A binder at this site on the BrnT family toxin from Hyphomicrobiales faces mixed chemistry. Aromatic and aliphatic side chains lie among acidic groups and exposed backbone, spread over helix, strands and loops. The binder, a nanobody, has to cover the greasy parts while leaving the polar ones with partners or water.

Target sequence: MQHKYTWDEPKRVSNIEKHGIDFQDAVEVFSDPDALSFRSSAEHNEDRYLTIGRCNGRVITVVFTWRDEAIRLISARAARKEERQRYGP

Starting nanobody: QVQLVESGGGLVQPGGSLRLSCAASGFTFRNYIMNWYRQVPGQGLEWVTSIINAGAAGYADSVKGRFTVSRDNPKSTVSLQMNSLKPEDTGVYYCMAWSLLDSDDYHWGQGTQVTVSS

Predicted starting complex, target first:
Amino acid sequence: MQHKYTWDEPKRVSNIEKHGIDFQDAVEVFSDPDALSFRSSAEHNEDRYLTIGRCNGRVITVVFTWRDEAIRLISARAARKEERQRYGP
Amino acid sequence: QVQLVESGGGLVQPGGSLRLSCAASGFTFRNYIMNWYRQVPGQGLEWVTSIINAGAAGYADSVKGRFTVSRDNPKSTVSLQMNSLKPEDTGVYYCMAWSLLDSDDYHWGQGTQVTVSS
Repeated sequence: MQHKYTWDEPKRVSNIEKHGIDFQDAVEVFSDPDALSFRSSAEHNEDRYLTIGRCNGRVITVVFTWRDEAIRLISARAARKEERQRYGP
Repeated sequence: QVQLVESGGGLVQPGGSLRLSCAASGFTFRNYIMNWYRQVPGQGLEWVTSIINAGAAGYADSVKGRFTVSRDNPKSTVSLQMNSLKPEDTGVYYCMAWSLLDSDDYHWGQGTQVTVSS
């Protein structure tokens, strides 16, 4: 089985503590046909992206990077007001 | 019937450019990661780039800064703009679709030849 999604496990745990969102659930945004993605930053030749999408009926924002053919999750949080407005109804 | 049809390959001089296209049919395009792989002579299959339905793209280090992938979801196409081509970019370029919903659901095109030579 190829691994499509990866993350740092300590970061997954801290993300639940800080934001109430498990990376295992957050990957649902990548299956949302209405998701929006933006390039967030580039650092050390690694581009980061924001994806705004639906997860469990609410709109969240996931930060990720591409690493070794995989989508590596960095953080997941509830979408901000501006991000929800861009995502739409 | 699922189809992925690559086009746009050819012979180009070092430093030149080509634009590859992949036309998809027979599946819901927005539900797939679209990928380019290449088979370089004397080497195995090499990942080149991937792009999700929302447009965020990843690139292999060997092509970063020279290649740009894009997709047009309404038209069910993915394109690869290749600039500053080098002889080591010579190979057969394959379009590959990989389902965001089911990791066992993937499809390969038949490939298009790119030759970079003087």

All structures and binding outcomes here come from computation, not measurement. Residues are numbered sequentially along each chain, not by an antibody scheme, and every mutation is in the binder.

In the starting design, our first running best, Ile52 of CDR2 rests on target Phe30 and Trp66. CDR3 reaches the target's N-terminal segment and helix, while framework Tyr37 and Trp47 meet target Glu69.

## Mutant 1: S103L

Ser103 in CDR3 only grazes target Lys4. Is S103L good or bad for predicted binding?

Bad. The mutant has no reliable pose, so contacts cannot explain the loss. Leucine may suit this polar neighbourhood less well than a small hydroxyl does. Ser103 stays.

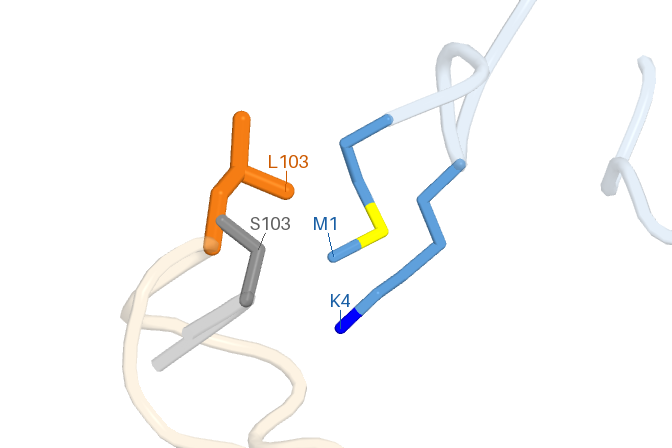
S103L near target Met1 and Lys4, with the old side chain in gray, the new one in orange and target residues in blue. Throughout, dashed lines are the polar contacts of just the one model drawn; the description keeps to bonds found in a majority of the models.

## Mutant 2: S103E

If we put glutamate in place of that same serine beside target Lys4, does the modelled binder hold on any differently?

Yes, it is predicted to lose much of its hold, and its placement becomes uncertain. A nearby lysine does not guarantee a salt bridge. Since greasy and acidic replacements both fare worse, size may be the shared problem.

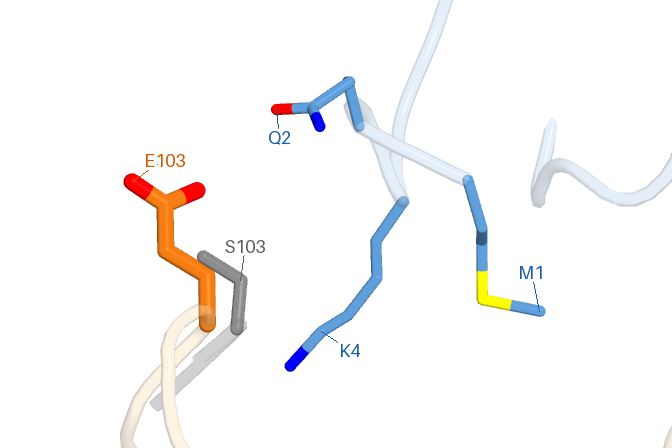
S103E with target Met1, Gln2 and Lys4.

## Mutant 3: W98K

Trp98 in CDR3 lies against target Gln2 and Lys4. Would W98K be a gain or a loss for predicted binding?

Neither one. Lys98 still meets target Lys4 but gives up Gln2, which suggests that the large indole ring contributes little overall. The starting design remains the running best.

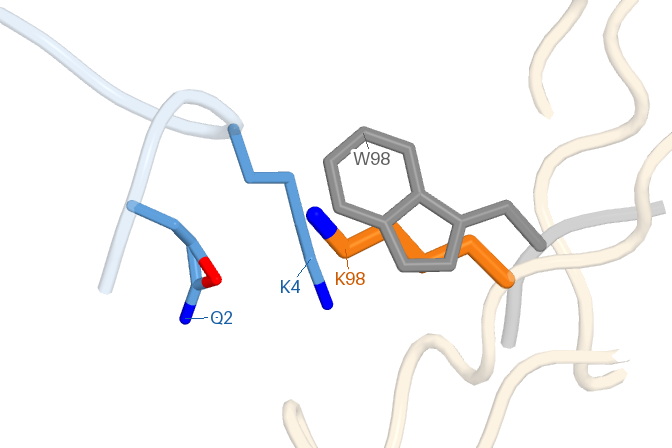
W98K with target Gln2 and Lys4.

## Mutant 4: W98P and L100F

In CDR3, Trp98 contacts target Gln2 and Lys4, and Leu100 sits on Phe30 and Ser31 of the target helix. True or false: W98P with L100F strengthens predicted binding?

False; computed binding gets far weaker, and both mutations are dropped. No dependable pose emerges. Proline could bend the loop unfavourably, or phenylalanine could crowd the helix, but this pair cannot separate the two effects.

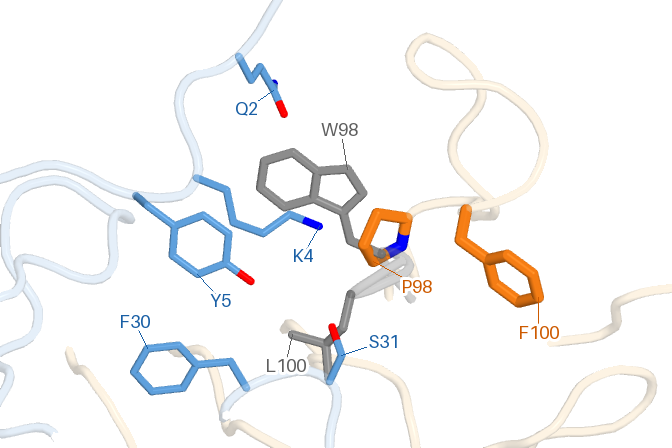
W98P and L100F laid onto the earlier design's pose, with target Gln2, Lys4, Tyr5, Phe30 and Ser31.

## Mutant 5: A57G

Ala57 in CDR2 hydrogen-bonds through its backbone to target Tyr49 and Trp66. What verdict would you give A57G?

Favourable; predicted binding goes up, and this becomes the running best. Gly57 makes the same backbone bonds, so the contacts do not explain the gain. Losing the methyl group may let the loop settle more easily in this particular design.

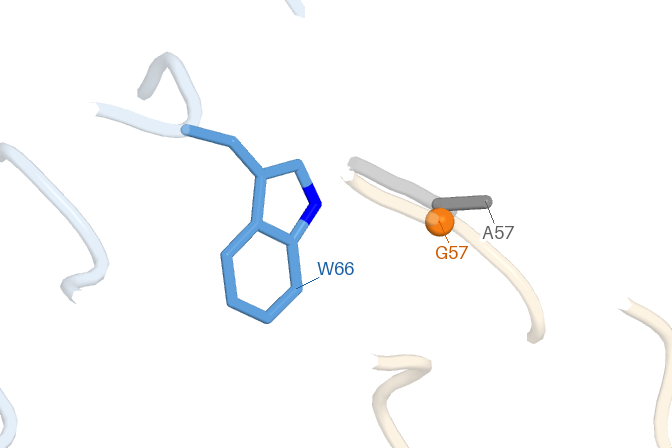
A57G beside target Trp66.

## Mutant 6: A54P

Ala54 in CDR2 now lies along target Ala35, Leu36 and Ser37. Suppose someone swaps in A54P. Would that be an upgrade for predicted binding?

No, more of a wash. Pro54 only brushes target Ser37, and binder Asn53 loses its hydrogen bond to the backbone of target Asp32. A stiffer loop might offset those losses. The running best keeps alanine.

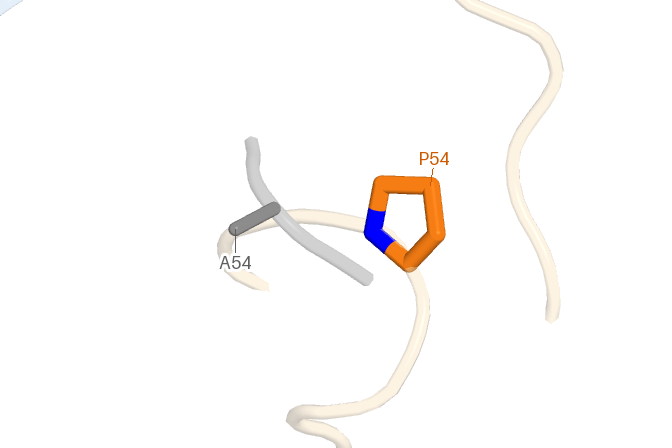
A54P, with the old binder laid onto the new pose and no target residue close enough to draw.

## Mutant 7: A54V, A56V and G58L

In CDR2, Ala54 contacts target Ala35 through Ser37, Ala56 rests on target Tyr49, and Gly58 skims target Trp66. Are A54V, A56V and G58L together good or bad for predicted binding?

Bad, by a wide margin, and none is kept. The mutant cannot be placed with confidence. A loop this close to the target's strands plausibly lacks room for branched side chains, though no single mutation can be blamed.

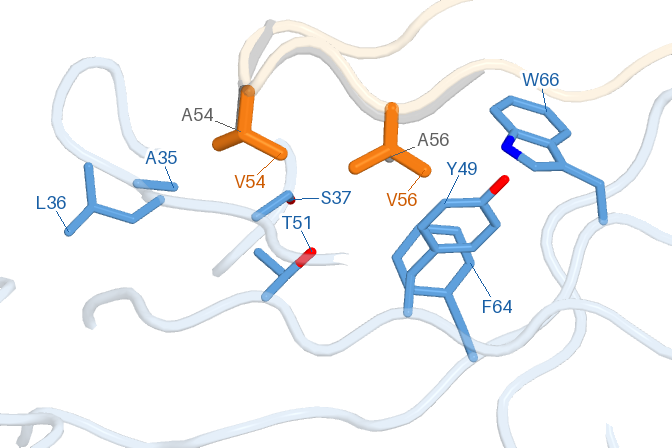
A54V and A56V laid onto the earlier design's pose, with target residues including Ala35, Ser37, Tyr49 and Trp66.

## Mutant 8: L100P

In the running best, Leu100 of CDR3 leans on target Phe30. If we swap in L100P, does the modelled binder hold on any differently?

Yes, it is predicted to hold on far better, and it becomes the running best. Pro100 fits against target Phe30 and Ser31, and its backbone hydrogen-bonds to target Tyr5. In CDR2, Asn53 gains contact with target Phe30 and bonds to the backbone of target Val29 and Phe30.

Proline has no amide hydrogen to donate, so its carbonyl must be the acceptor. Its ring probably holds the loop in a suitable shape while offering the helix a compact nonpolar surface.

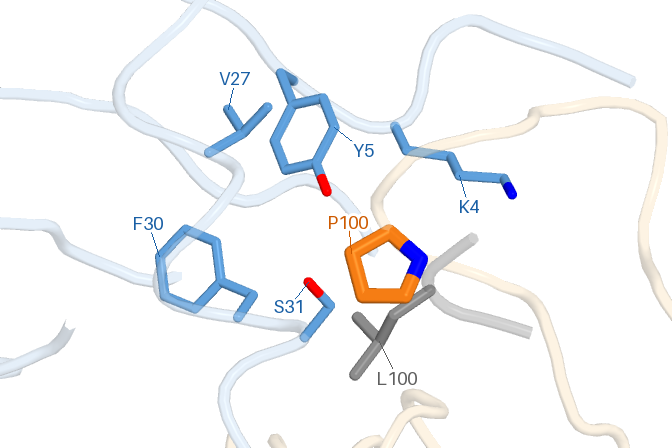
L100P with target Lys4, Tyr5, Val27, Phe30 and Ser31.

## Mutant 9: I33M and D102E

Ile33 in CDR1 lightly touches target Tyr5 and Ile71, while Asp102 in CDR3 has no lasting target contact. Would I33M with D102E be a gain or a loss for predicted binding?

A loss, so neither is kept. Met33 reaches target Lys4, Trp66 and Ile71, Glu102 still finds no steady partner, and binder Leu101 leaves target Val27. Added contact need not help: ordering a flexible methionine or disturbing CDR3 may cost more than it returns.

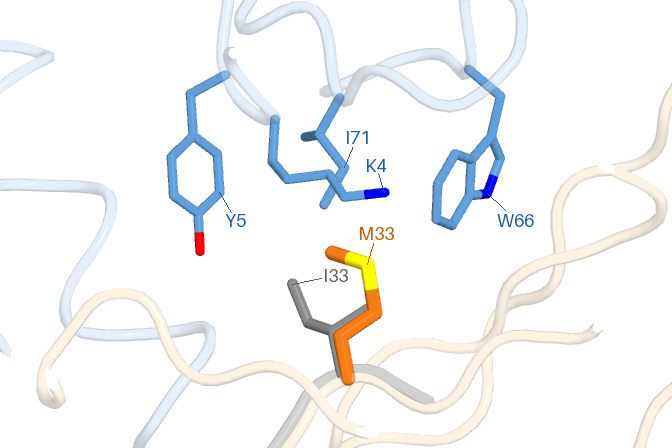
I33M with target Lys4, Tyr5, Trp66 and Ile71.

## Mutant 10: R30Y and P100L

Arg30 in CDR1 lies on target Pro33. Binder Pro100 bonds to target Tyr5 and contacts target Phe30 and Ser31. True or false: R30Y with P100L strengthens predicted binding?

False; computed binding gets far weaker, with no trustworthy pose, and the running best stands. Undoing the helpful L100P is the likely cause, although Tyr30 may contribute.

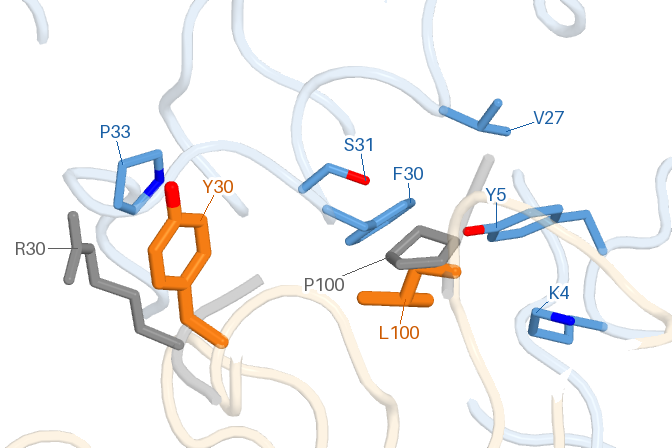
R30Y and P100L with target residues including Tyr5, Phe30, Ser31 and Pro33.

## Mutant 11: A54P alongside Pro100

Ala54 still lies along target Ala35, Leu36 and Ser37, but the binder now carries Pro100. What verdict would you give A54P here?

Neutral; predicted binding is flat, and alanine stays. This time Pro54 preserves those contacts. Binder Tyr37 gains a hydrogen bond to target Lys4, and the backbone of binder Ala56 gains one to target Trp66. Binder Asn53 bonds to the backbone of target Pro33 but lets go of target Val29 and Phe30. The gains and losses appear to cancel.

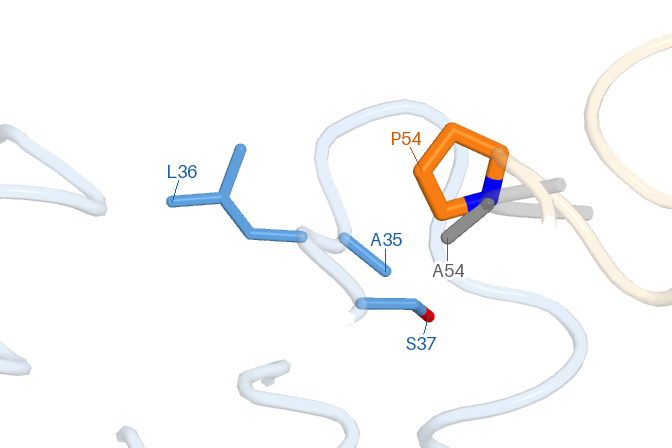
A54P with target Ala35, Leu36 and Ser37.

## Mutant 12: R30K, N31S and A54P

In CDR1, Arg30 rests on target Pro33, and Asn31 grazes target Phe30, Ser31 and Pro33. Binder Ala54 contacts target Ala35 through Ser37. Suppose someone swaps in R30K, N31S and A54P. Would that be an upgrade?

Yes, a predicted upgrade, and all three enter the running best. Lys30 and Pro54 keep their predecessors' contacts, while binder Ser31 meets target Ser31 and hydrogen-bonds to its backbone. Binder Asn53 and Ala56 rearrange as in the previous mutant.

Because A54P alone is neutral, the short serine's new bond is an attractive explanation. Its effect cannot be separated from that of Lys30 or of the combination.

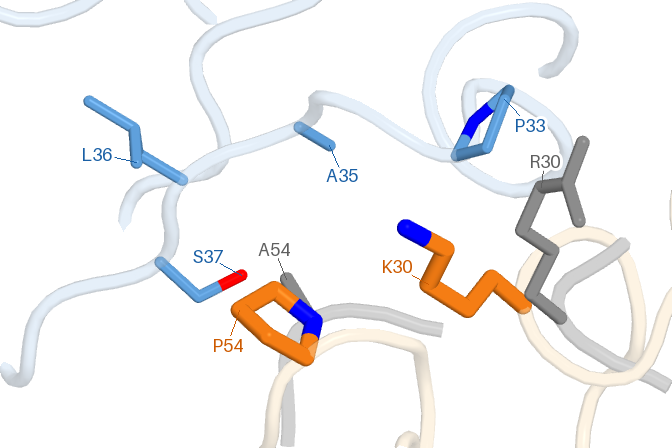
R30K and A54P with target Pro33, Ala35, Leu36 and Ser37.

## Mutant 13: G57A

Gly57 in CDR2 now makes only faint contact with target Tyr49 and Trp66. Is G57A good or bad for predicted binding?

Neither good nor bad. Ala57 touches the same residues just as lightly, though binder Leu101 loses contact with target Val27. Glycine is retained, but its earlier advantage seems to depend on the surrounding design.

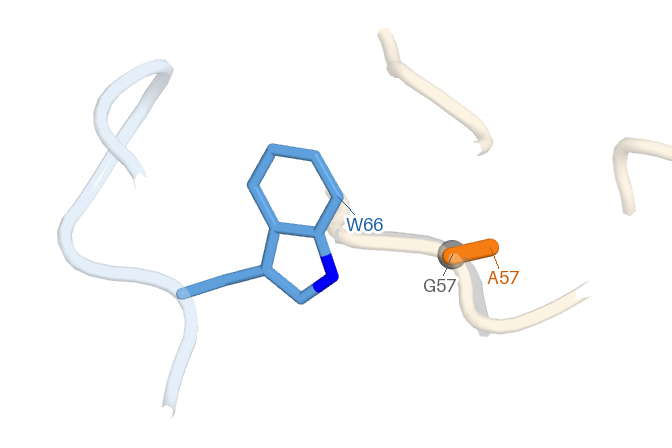
G57A beside target Trp66.

## Mutant 14: P100F

Pro100 sits on target Phe30 and Ser31, with its backbone bonded to target Tyr5. If we swap in P100F, does the modelled binder hold on any differently?

Yes, its predicted hold is far weaker, so proline stays. Phe100 keeps the same partners, but the pose shifts. Binder Asn53 trades its bonds to the backbone of target Asp32 and Pro33 for one to target Ser37. Binder Ser31 no longer presses against target Ser31, and binder Ile33 picks up target Trp66.

A bulkier residue without proline's constraint probably pulls the other loops out of register. That reading also fits leucine's poorer showing here.

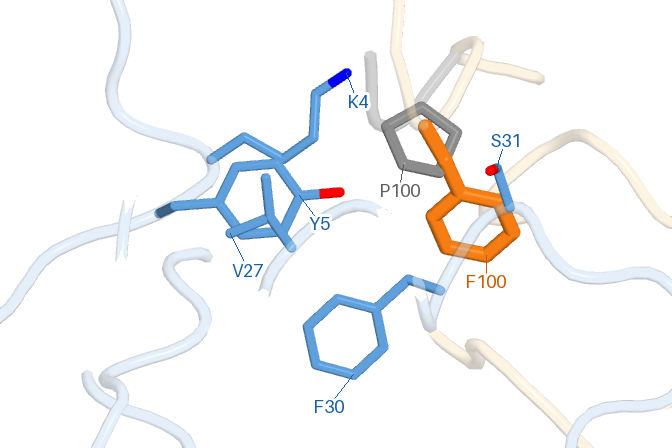
P100F with target Lys4, Tyr5, Val27, Phe30 and Ser31.

## Mutant 15: W98S and Y106H

In CDR3, Trp98 now lies against target Lys4 and Tyr5, and Tyr106 against target Met1. Would W98S with Y106H be a gain or a loss for predicted binding?

A gain, and both join the running best. Ser98 just brushes target His3, His106 just brushes target Met1, and binder Ile33 gains contact with target His3. Smaller side chains may let the target's N-terminal segment settle more comfortably. W98K also suggests that the indole is dispensable, but neither mutation here can take sole credit.

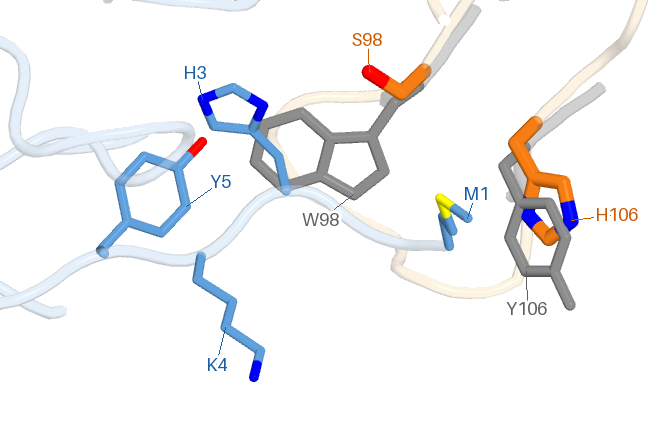
W98S and Y106H with target Met1, His3, Lys4 and Tyr5.

## Mutant 16: S50N and G57D

In CDR2, Ser50 sits against target Trp66, and Gly57 skims target Tyr49 and Trp66. True or false: S50N with G57D strengthens predicted binding?

False; computed binding gets far weaker, and both are discarded. Without a reliable pose, the cause is uncertain. Asparagine may crowd the target's tryptophan, or aspartate may shed water beside the aromatic rings without finding a compensating charge.

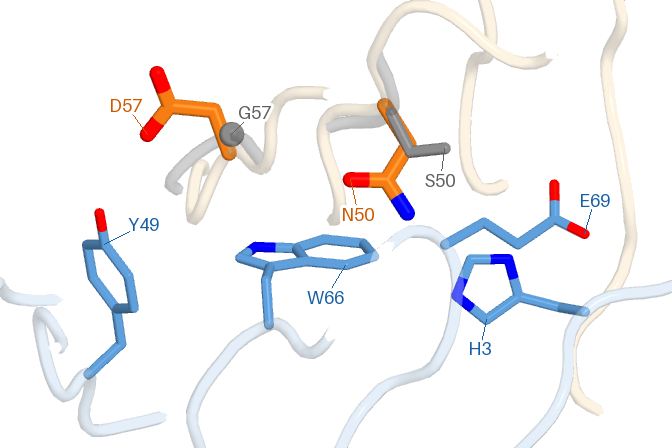
S50N and G57D laid onto the earlier design's pose, with target His3, Tyr49, Trp66 and Glu69.

## Mutant 17: G58A, M96N and L101F

Gly58 in CDR2 grazes target Trp66. In CDR3, Met96 grazes target Met1, and Leu101 covers Val27, Glu28 and Ser31 of the target helix. What verdict would you give G58A, M96N and L101F together?

Unfavourable; predicted binding goes down sharply, and none is kept. No convincing pose is found. Phenylalanine may fit the helix poorly, position 58 may need glycine's flexibility, or asparagine may unsettle the base of CDR3.

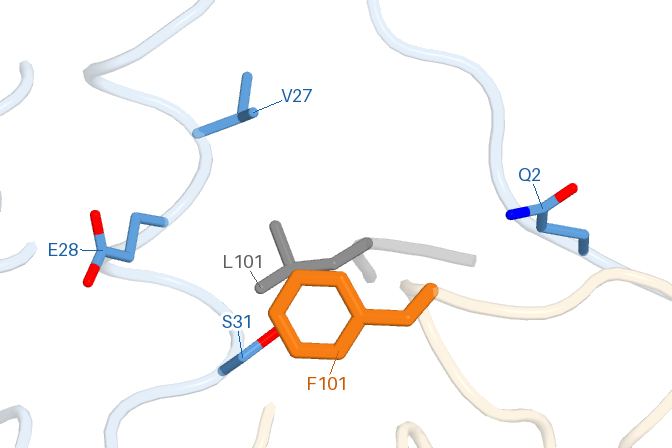
L101F with target Gln2, Val27, Glu28 and Ser31.

## What this target wants

The overall best is mutant 15, which carries R30K, N31S, A54P, A57G, W98S, L100P and Y106H. It is predicted to bind far better than the start, with a confidently modelled interface.

Final sequence: QVQLVESGGGLVQPGGSLRLSCAASGFTFKSYIMNWYRQVPGQGLEWVTSIINPGAGGYADSVKGRFTVSRDNPKSTVSLQMNSLKPEDTGVYYCMASSPLDSDDHHWGQGTQVTVSS

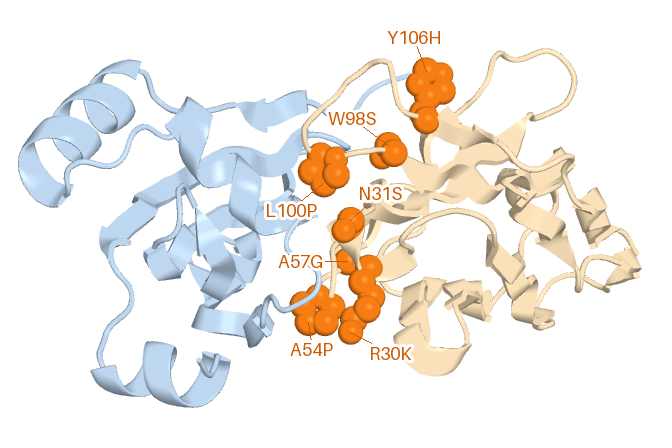
The whole final complex, with the target in pale blue, the binder in pale orange and side chains that differ from the start as orange spheres.

The predictions favour compact nonpolar side chains against the target helix. The clearest case is binder Pro100, which meets target Phe30 and Ser31 and bonds to target Tyr5. Beside it, Leu101 covers target Val27 and Glu28.

On the target's aromatic patch, the favoured design places hydrophobic Ile52 against target Phe30, Phe64 and Trp66, with small residues at binder positions 50, 56, 57 and 58. Alanine and proline both serve at 54. Short polar side chains, binder Ser31 and Asn53, satisfy the target backbone from Ser31 to Pro33, while framework Tyr37 and Trp47 meet target Glu69. Binder positions 37, 47, 52 and 53 are never mutated, so their roles rest on modelled contacts alone.

Near the target's N-terminus, the predictions favour the smaller pair Ser98 and His106, along with Ser103, which bonds to target Gln2. They argue against leucine or phenylalanine at 100 and leucine or glutamate at 103. On the evidence of combined mutations, they also argue against adding bulk or charge where CDR2 lies close to the target's aromatic rings.